# An antibody Fv against an MmcQ/YjbR family protein

The target, an MmcQ/YjbR family DNA-binding protein from a Flavobacteriales bacterium: MDAQTAREMALDMPGTAEKEHFGRPSYSVKKKIYMTLWLDDHRAVMKLTPDQQRALHEGHPEAFAAVPNKWGQHGWTNVFMGHCDERLFRYAMDLAWRNVAPKWILPTREAPPRVS

The starting Fv: VH: EVQLLESGGGLVQPGGSLRLSCAASGFTFSDYDMSWVRQAPGKGLEWVSSILAIGIPTYYADSVKGRFTISRDNSKNTLYLQMNSLRAEDTAVYYCARSSKDYPGGPKGMAVWGQGTTVTVSS VL: QAVLTQPASLSASPGASASLTCTLRSGIDVGFSIIYWYQQKPGSPPQYLLRYYSDSSKQQGSGVPSRFSGSKDASANAGILLISGLQSEDEADYYCMISHKGGKVFGGGTKLTVL

Backbone model:
């Protein structure tokens, strides 16, 4: 998985806006960020629920880890793109997008196929 | 003063092994990403491997994946490169490099470099 | 196709400017890349010069003169290192570098000669 592909996937999600802060791209719906890209670390940070974070980490511990601190306790999750294939990345990103998207946007996209 | 000092280079036969070390001083070693970069005689720079400070993900160039292992010992302020199944094309000067750290999560790169240690793989 | 392409050599006169290019392979957007620049003199390790992502996200290396600057040419899909007021001590090899697919990739380097 690479950052150029991750950007393309995010921009394809309904209602997504891209912003940049100090070399760090962020992706949001209605000003709620669901993903940031940390280009030099080859990682993303996604807004998952604590249950989603736990399930993904247990299934793929090399690809998913809670960010340290309170943000990680609330579900913000490191995604190490060198250990995460496109299907798994798309699955996790769709969960993150659904966690912040307004309910009226959600019927415009089917849930991604399970990739475990 | 920030210093990186590589050691462990030498002459080795194809198929052999070497372990490189990089002794670090003058900074909080555990806060920084560390990298190995090599340069074959008369050639350009080639990134070999990196190990991140924020976690344990390690990354390798395709040319060395499966043969080389990067590691660090934060209690000894030392970076390592275990090189197995060495080939003639691994002959190079090997540099240890430390990231920059302007602010948390910012761009890092390879801001501080050691003097290098020479590895020669020859029959 | 190489990930990064640099011209092998460039010559310029003392006091002039040199513009060193680092062209990214098709499919890698320079606008979404942090471009790092390194200088290497014979017999010495490389030295960090600067990085450039945007005018709001750039950094000069410690002790690097302000006559070194970075930019991008989006139409050429290239990072640019500009050296103004060239001095004889600027004669060196120059490498660009980006993060790509979990690794770092260097360009082939440009030998700058100051005549």
């Amino acid at each position: 998985m690479d950052a150029q592909t991750a950007r393309e996937m995010a921009l394809d999600m309904p209602g997504t806006a891209e912003k940049e802060h100090f070399g760090r791209p962020s992706y949001s719906v209605k000003k709620k960020i669901y993903m940031t890209l940390w280009l030099d670390d080859h990682r993303a940070v996604m807004k998952l629920t604590p249950d989603q974070q736990r399930a993904l980490h247990e299934g793929h511990p090399e690809a998913f880890a809670a960010v340290p601190n309170k943000w990680g306790q609330h579900g913000w999750t490191n995604v190490f793109m060198g250990h995460c294939d496109e299907r798994l990345f798309r699955y996790a990103m769709d969960l993150a997008w659904r966690n912040v998207a307004p309910k009226w946007i959600l019927p415009t996209r089917e849930a991604p196929p399970r990739v475990s | 003063e920030v210093q990186l000092l590589e050691s462990g280079g030498g002459l080795v036969q194809p198929g052999g092994s070497l372990r490189l070390s990089c002794a670090a001083s003058g900074f909080t070693f555990s806060d920084y990403d560390m990298s190995w970069v090599r340069q074959a005689p008369g050639k350009g720079l080639e990134w070999v491997s990196s190990i991140l400070a924020i976690g344990i993900p390690t990354y390798y160039a395709d040319s060395v994946k499966g043969r080389f292992t990067i590691s660090r010992d934060n209690s000894k302020n030392t970076l390592y490169l275990q090189m197995n199944s060495l080939r003639a094309e691994d002959t190079a000067v090997y540099y240890c490099a430390r990231s920059s750290k302007d602010y948390p999560g910012g761009p890092k790169g390879m801001a501080v470099w050691g003097q290098g240690t020479t590895v020669t793989v020859s029959s | 196709q190489a990930v990064l392409t640099q011209p092998a050599s460039l010559s310029a006169s003392p006091g002039a400017s040199a513009s060193l290019t680092c062209t990214l392979r098709s499919g890698i957007d320079v606008g979404f890349s942090i471009i790092y620049w390194y200088q290497q003199k014979p017999g010495s390790p490389p030295q960090y010069l600067l990085r450039y992502y945007s005018d709001s996200s750039k950094q000069q290396g410690s002790g690097v003169p302000s006559r070194f600057s970075g930019s991008k040419d989006a139409s050429a899909n290239a990072g640019i290192l500009l050296i103004s007021g060239l001095q004889s001590e600027d004669e060196a090899d120059y490498y660009c570098m980006i993060s790509h697919k979990g690794g770092k990739v260097f360009g082939g380097g440009t030998k700058l000669t100051v005549l």

H: and L: mark the heavy and light chains, each numbered sequentially; target residues have no prefix. Both chains meet the acidic helical pair D40 and D41. CDR-H2 lies against H42, R43 and F80, CDR-L2 meets E20 and G23, and L:F32 nestles among A3, Q4, R7, P25, L37 and L39.

All structures and binding effects here are computed, and experiments might show otherwise. Each mutant is made from, and compared with, the template, the best design so far.

## D41 and the F22 loop

The first mutant, D to N at position H:33 with Y to D at H:103, is predicted to stabilize the complex and becomes the template. In CDR-H1, a like charge beside D41 gives way to a hydrogen-bonding amide, plausibly relieving repulsion. In CDR-H3, H:D103 rests against F22, which the tyrosine only grazes. Either mutation could be responsible.

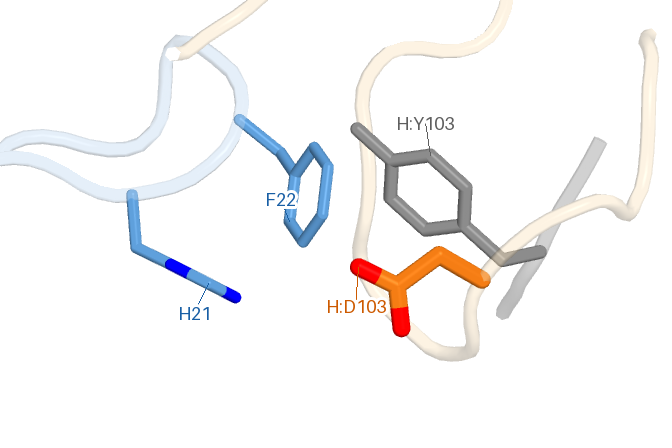
Y to D at H:103 near H21 and F22, with the old side chain gray, the new one orange and target residues blue. The close-ups each come from a single predicted structure, whose polar contacts are dashed; some don't hold up in repeat predictions, and the text doesn't count them.

Changing I to F at position H:56 and S to A at L:57 outperforms the template in silico, and both mutations are kept. The phenylalanine reaches F80 from a previously idle CDR-H2 position. The alanine stays against F22 but gives up hydrogen bonds to E20 and the loop backbone, a loss that aromatic packing may outweigh.

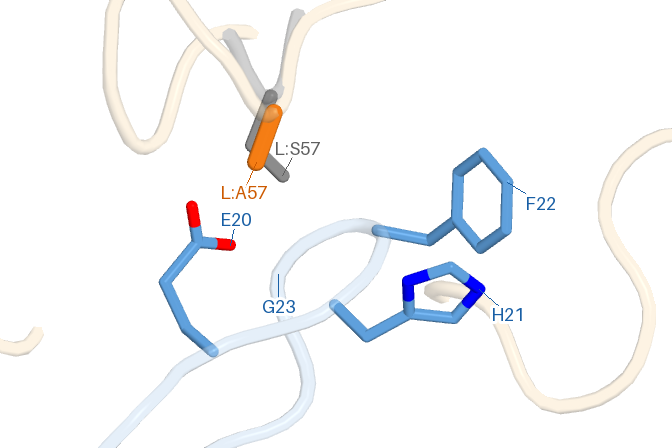
S to A at L:57, with E20, H21, F22 and G23.

In CDR-H3, S to G at position H:99, P to K at H:107 and M to K at H:110 are together predicted to stabilize the complex, and all carry forward. None of the new residues holds a target contact, and the proline's contact with F22 disappears. The benefit may be indirect, since framework residue L:R51 gains a salt bridge to D40.

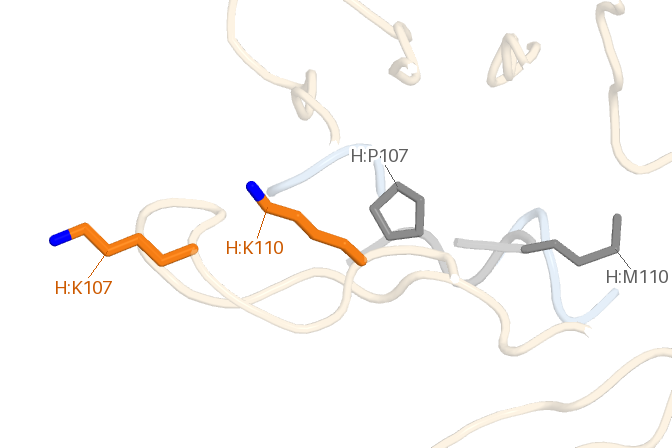
P to K at H:107 and M to K at H:110, with the old binder overlaid on the new pose.

## CDR-H3 and the patch around L39

K to P at position H:108 with D to N at L:29 performs much like the template in silico and is not kept. The proline gains contact with F22, while L:29 remains unengaged. A salt bridge forms between H:D102 and R43 as that between L:R51 and D40 breaks, perhaps an even trade.

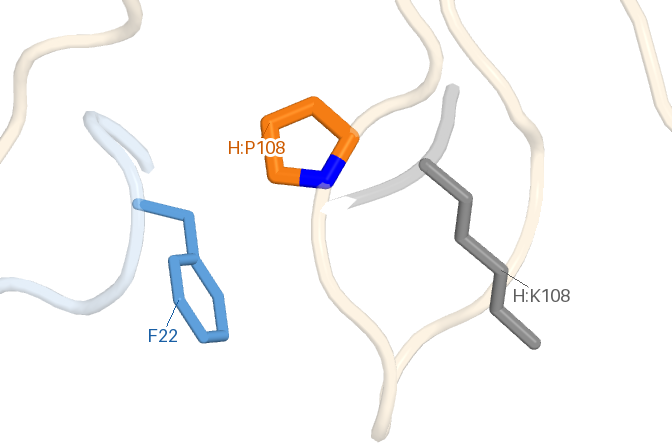
K to P at H:108 beside F22, with the old binder overlaid on the new pose.

Y to L at position H:59 with F to W at L:32 is predicted to destabilize the complex severely. Leucine loses the tyrosine's packing against H42 and its hydrogen bond to the D41 backbone. The bulkier tryptophan touches R7, E18 and P25 but leaves A3, Q4, L37 and L39. Either loss could matter, and the template stands.

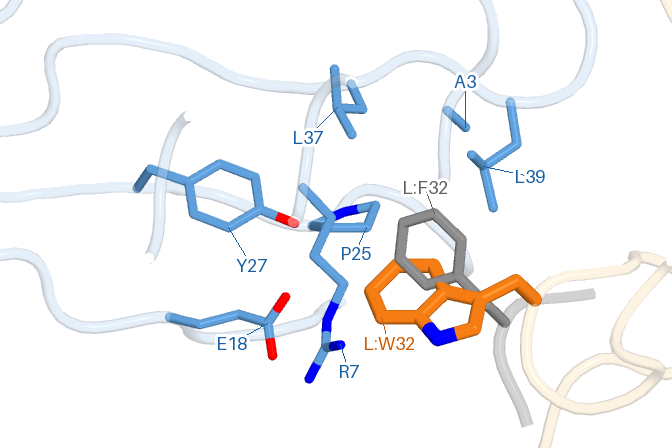
F to W at L:32, among A3, R7, E18, P25, Y27, L37 and L39.

The mutant with I to T at position L:34 and S to K at L:99 underperforms by a wide margin in silico and is dropped. In the template, the isoleucine leans on L39 and the serine hydrogen-bonds to D40. The mutant cannot be placed reliably on the target, so its contacts offer no explanation.

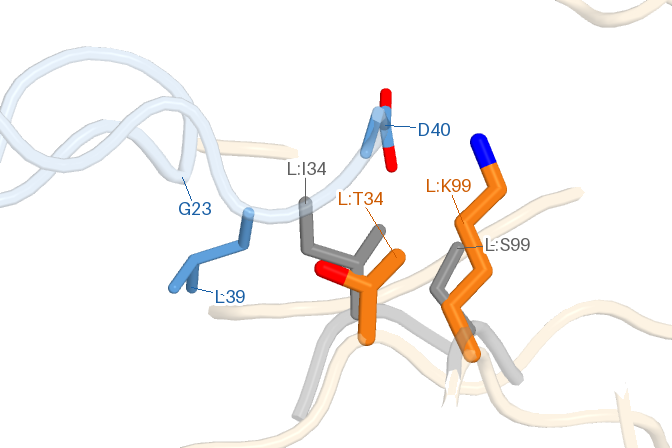
I to T at L:34 and S to K at L:99, with G23, L39 and D40.

D to N at position H:102 with P to K at H:104 leaves predicted stability about the same, so the template remains. The asparagine turns a glancing contact with F22 into packing and a hydrogen bond to its backbone. The lysine lies against F22 as the proline does. Closer contact here brings no evident advantage.

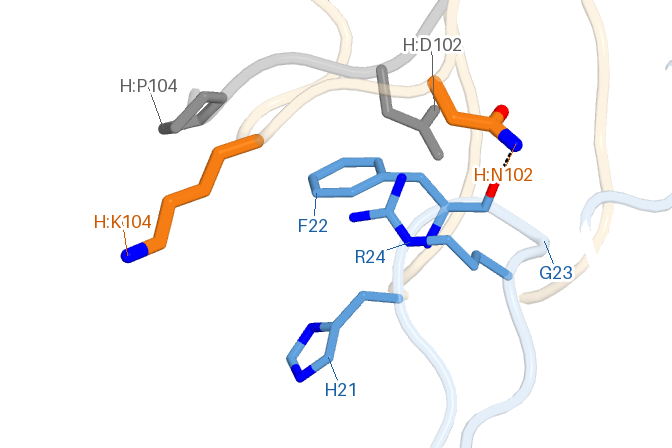
D to N at H:102 and P to K at H:104, with H21, F22, G23 and R24.

Pairing F to W at position L:32 with I to E at L:34 is predicted to destabilize the complex, and neither is retained. This time tryptophan preserves most of the phenylalanine's contacts. Glutamate, however, replaces nonpolar packing on L39 with a negative charge near D40, which loses its salt bridge to L:R51. Repulsion is a plausible contributor.

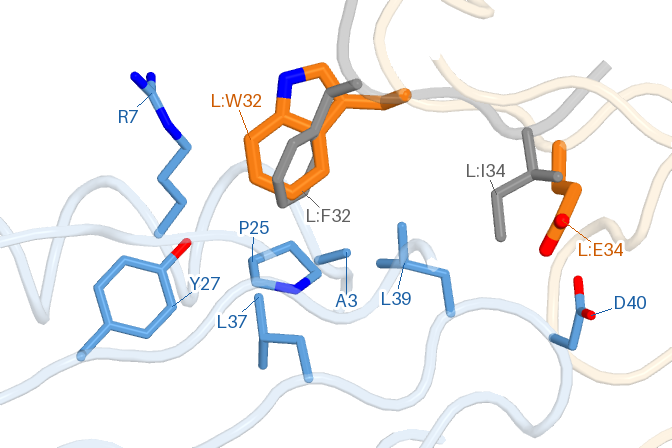
F to W at L:32 and I to E at L:34, with A3, R7, P25, Y27, L37, L39 and D40.

P to G at position H:104 with G to K at H:106 roughly matches the template in silico and is set aside. Glycine only brushes F22, where proline packs, and H:106 stays unengaged. H:D102 gains a backbone hydrogen bond to R24, which may compensate.

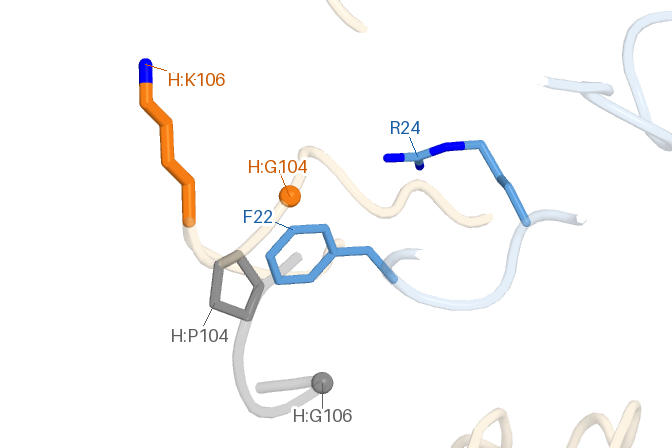
P to G at H:104 and G to K at H:106, with F22 and R24 and the old binder overlaid on the new pose.

## The F80 surface and the light-chain contacts

F to Y at position H:56 with P to V at H:104 outperforms the template in silico and replaces it. Tyrosine keeps the ring against F80, exchanges packing on A65 for E62, and hydrogen-bonds to H83 and the E62 backbone. Valine loses the proline's contact with F22. The added hydroxyl is the likelier source of the gain, though it is not tested alone.

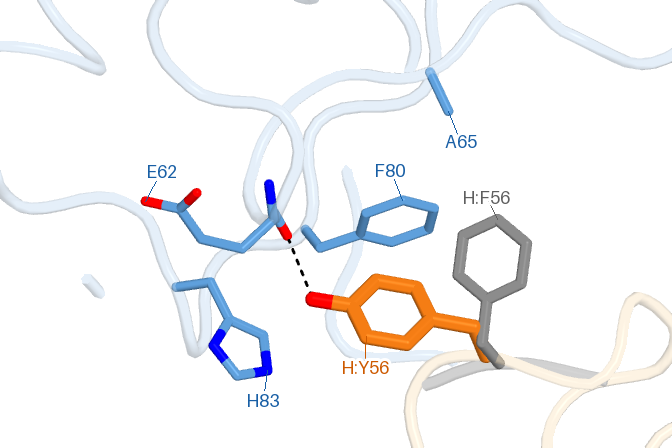
F to Y at H:56, with E62, A65, F80 and H83.

F to E at position L:32 with I to H at L:34 is predicted to destabilize the complex and is discarded. Glutamate merely skims Q4, R7 and L39, vacating the largely nonpolar patch that the ring covers. Histidine keeps L39 and adds contacts with G23 and D40, apparently too little to compensate.

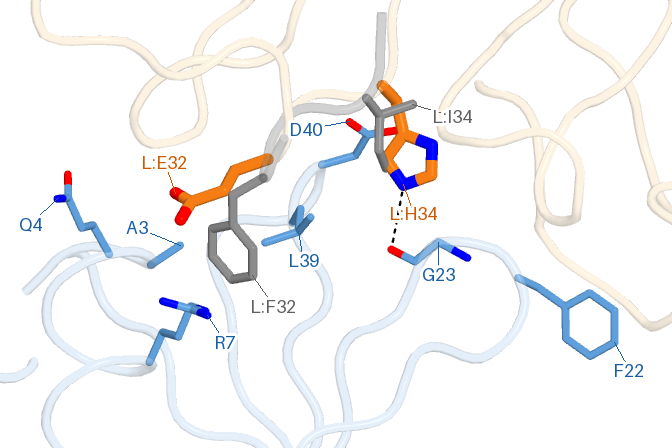
F to E at L:32 and I to H at L:34, with A3, Q4, R7, F22, G23, L39 and D40.

A mutant combining Y to N at position H:56, S to K at L:56 and S to H at L:99 underperforms in silico, leaving the template in place. Asparagine loses the tyrosine's hold on E62, F80 and H83, and lysine loses the serine's hydrogen bond to E20. Histidine preserves the bond to D40, so the other mutations seem likelier causes.

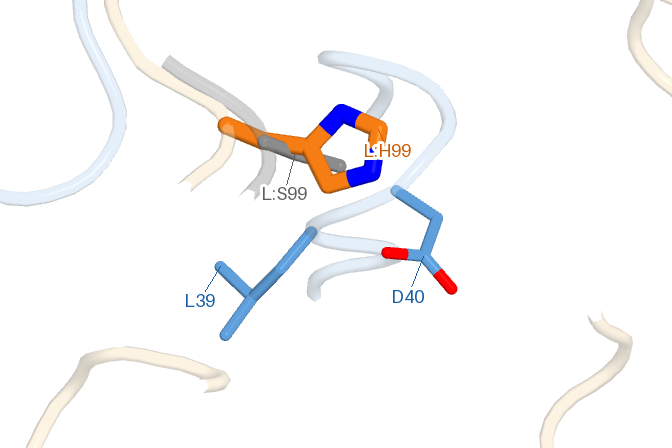
S to H at L:99, with L39 and D40.

Y to G at position H:56 with P to F at H:57 is predicted to destabilize the complex and is not adopted. Glycine retains none of the tyrosine's contacts. Phenylalanine lies on F80 and H83, as the proline already does, so a ring next door appears to be no substitute.

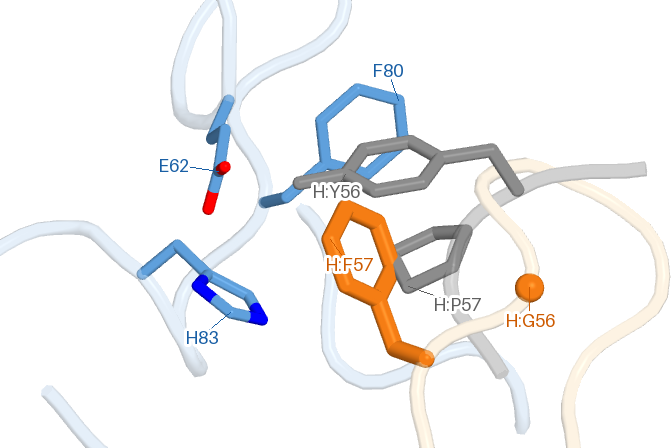
Y to G at H:56 and P to F at H:57, with E62, F80 and H83.

With L to Y at position H:52 and Y to N at H:56, the Fv underperforms in silico, and the template holds. H:Y52 extends the leucine's contact with D41 to D40, but H:N56 disengages and H:P57 leaves F80. Every mutant lacking the H:56 tyrosine since its introduction falls behind, which suggests that it matters, although other mutations always accompany its loss.

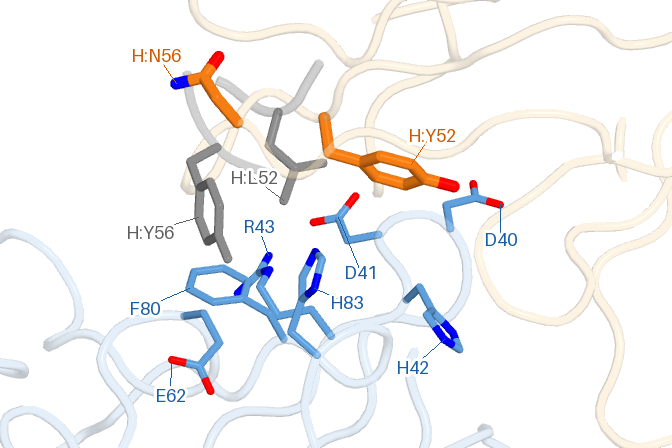
L to Y at H:52 and Y to N at H:56, with D40, D41, H42, R43, E62, F80 and H83.

## Around E20 and H42

A to E at position L:57 with K to T at L:101 is predicted to destabilize the complex and is not kept. Glutamate retains the alanine's contact with G23 and hydrogen-bonds to its backbone, but brings a probably unfavorable like charge against E20. The L:R51 salt bridge also breaks, while L:101 only grazes H42 either way.

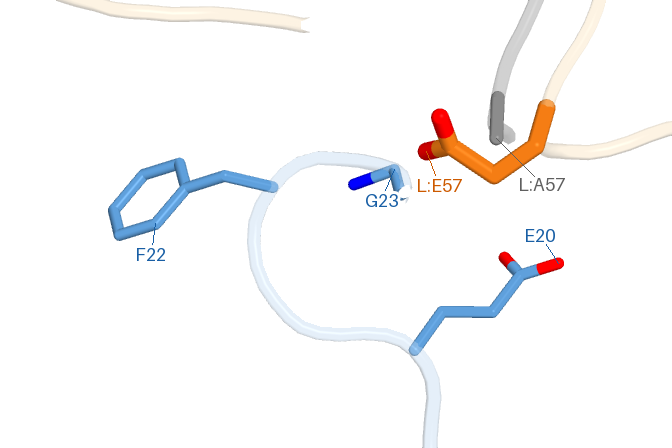
A to E at L:57, with E20, F22 and G23.

Combining Y to D at position H:59, Y to G at L:53 and K to E at L:101 greatly underperforms the template in silico. H:59 loses its contacts with D41 and H42, L:53 no longer covers E20, and L:101 remains marginal. Removing both rings while adding negative charge against an acidic site could explain the large drop.

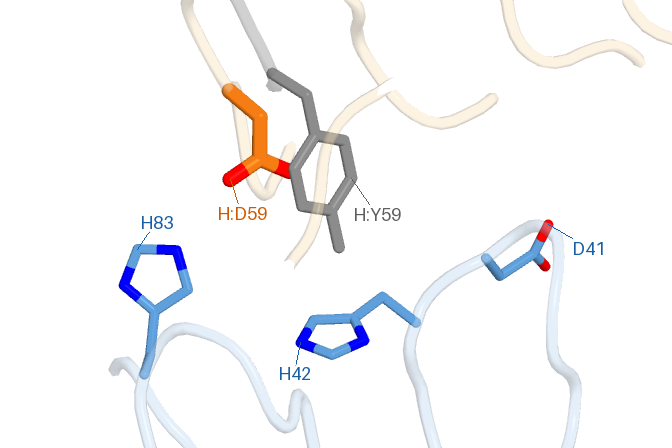
Y to D at H:59, with D41, H42 and H83.

## The interface as a whole

The best design is the template that introduces H:Y56 and H:V104, and it far outperforms the starting Fv in silico. It also carries H:N33, H:G99, H:D103, H:K107, H:K110 and L:A57.

Its sequence: VH: EVQLLESGGGLVQPGGSLRLSCAASGFTFSDYNMSWVRQAPGKGLEWVSSILAIGYPTYYADSVKGRFTISRDNSKNTLYLQMNSLRAEDTAVYYCARGSKDDVGGKKGKAVWGQGTTVTVSS VL: QAVLTQPASLSASPGASASLTCTLRSGIDVGFSIIYWYQQKPGSPPQYLLRYYSDSAKQQGSGVPSRFSGSKDASANAGILLISGLQSEDEADYYCMISHKGGKVFGGGTKLTVL

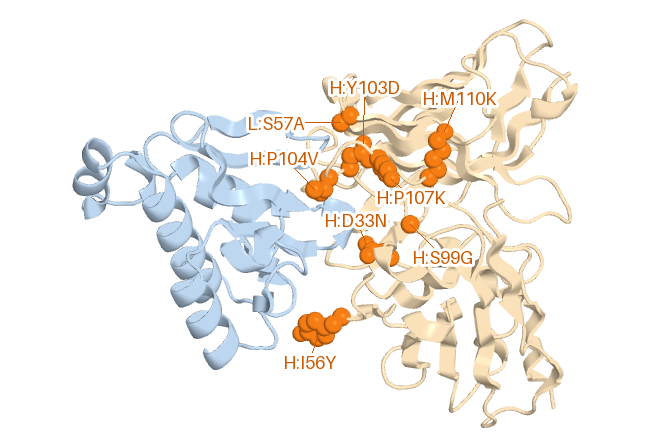
The final complex, with the target pale blue, the binder pale orange and side chains that differ from the start as orange spheres.

Because mutations come in groups, preferences at single positions are inferences. The predictions favor aromatic side chains across the site: phenylalanine at L:32 on the P25, L37 and L39 patch, and tyrosines at H:56 against E62, F80 and H83, at H:59 against D41 and H42, and at L:53 against E20. Nonpolar L:I34 adds packing on L39.

For the target's acids, they favor hydrogen-bond donors: H:N33 for D41, L:Y36 and L:S99 for D40 with positive L:R51 alongside, and L:S54 and L:S56 for E20. CDR-H3 is more permissive, especially at H:104. The predictions argue against acidic side chains beside E20, D40 or D41, against enlarging or charging L:32, and against stripping the interface of its tyrosines.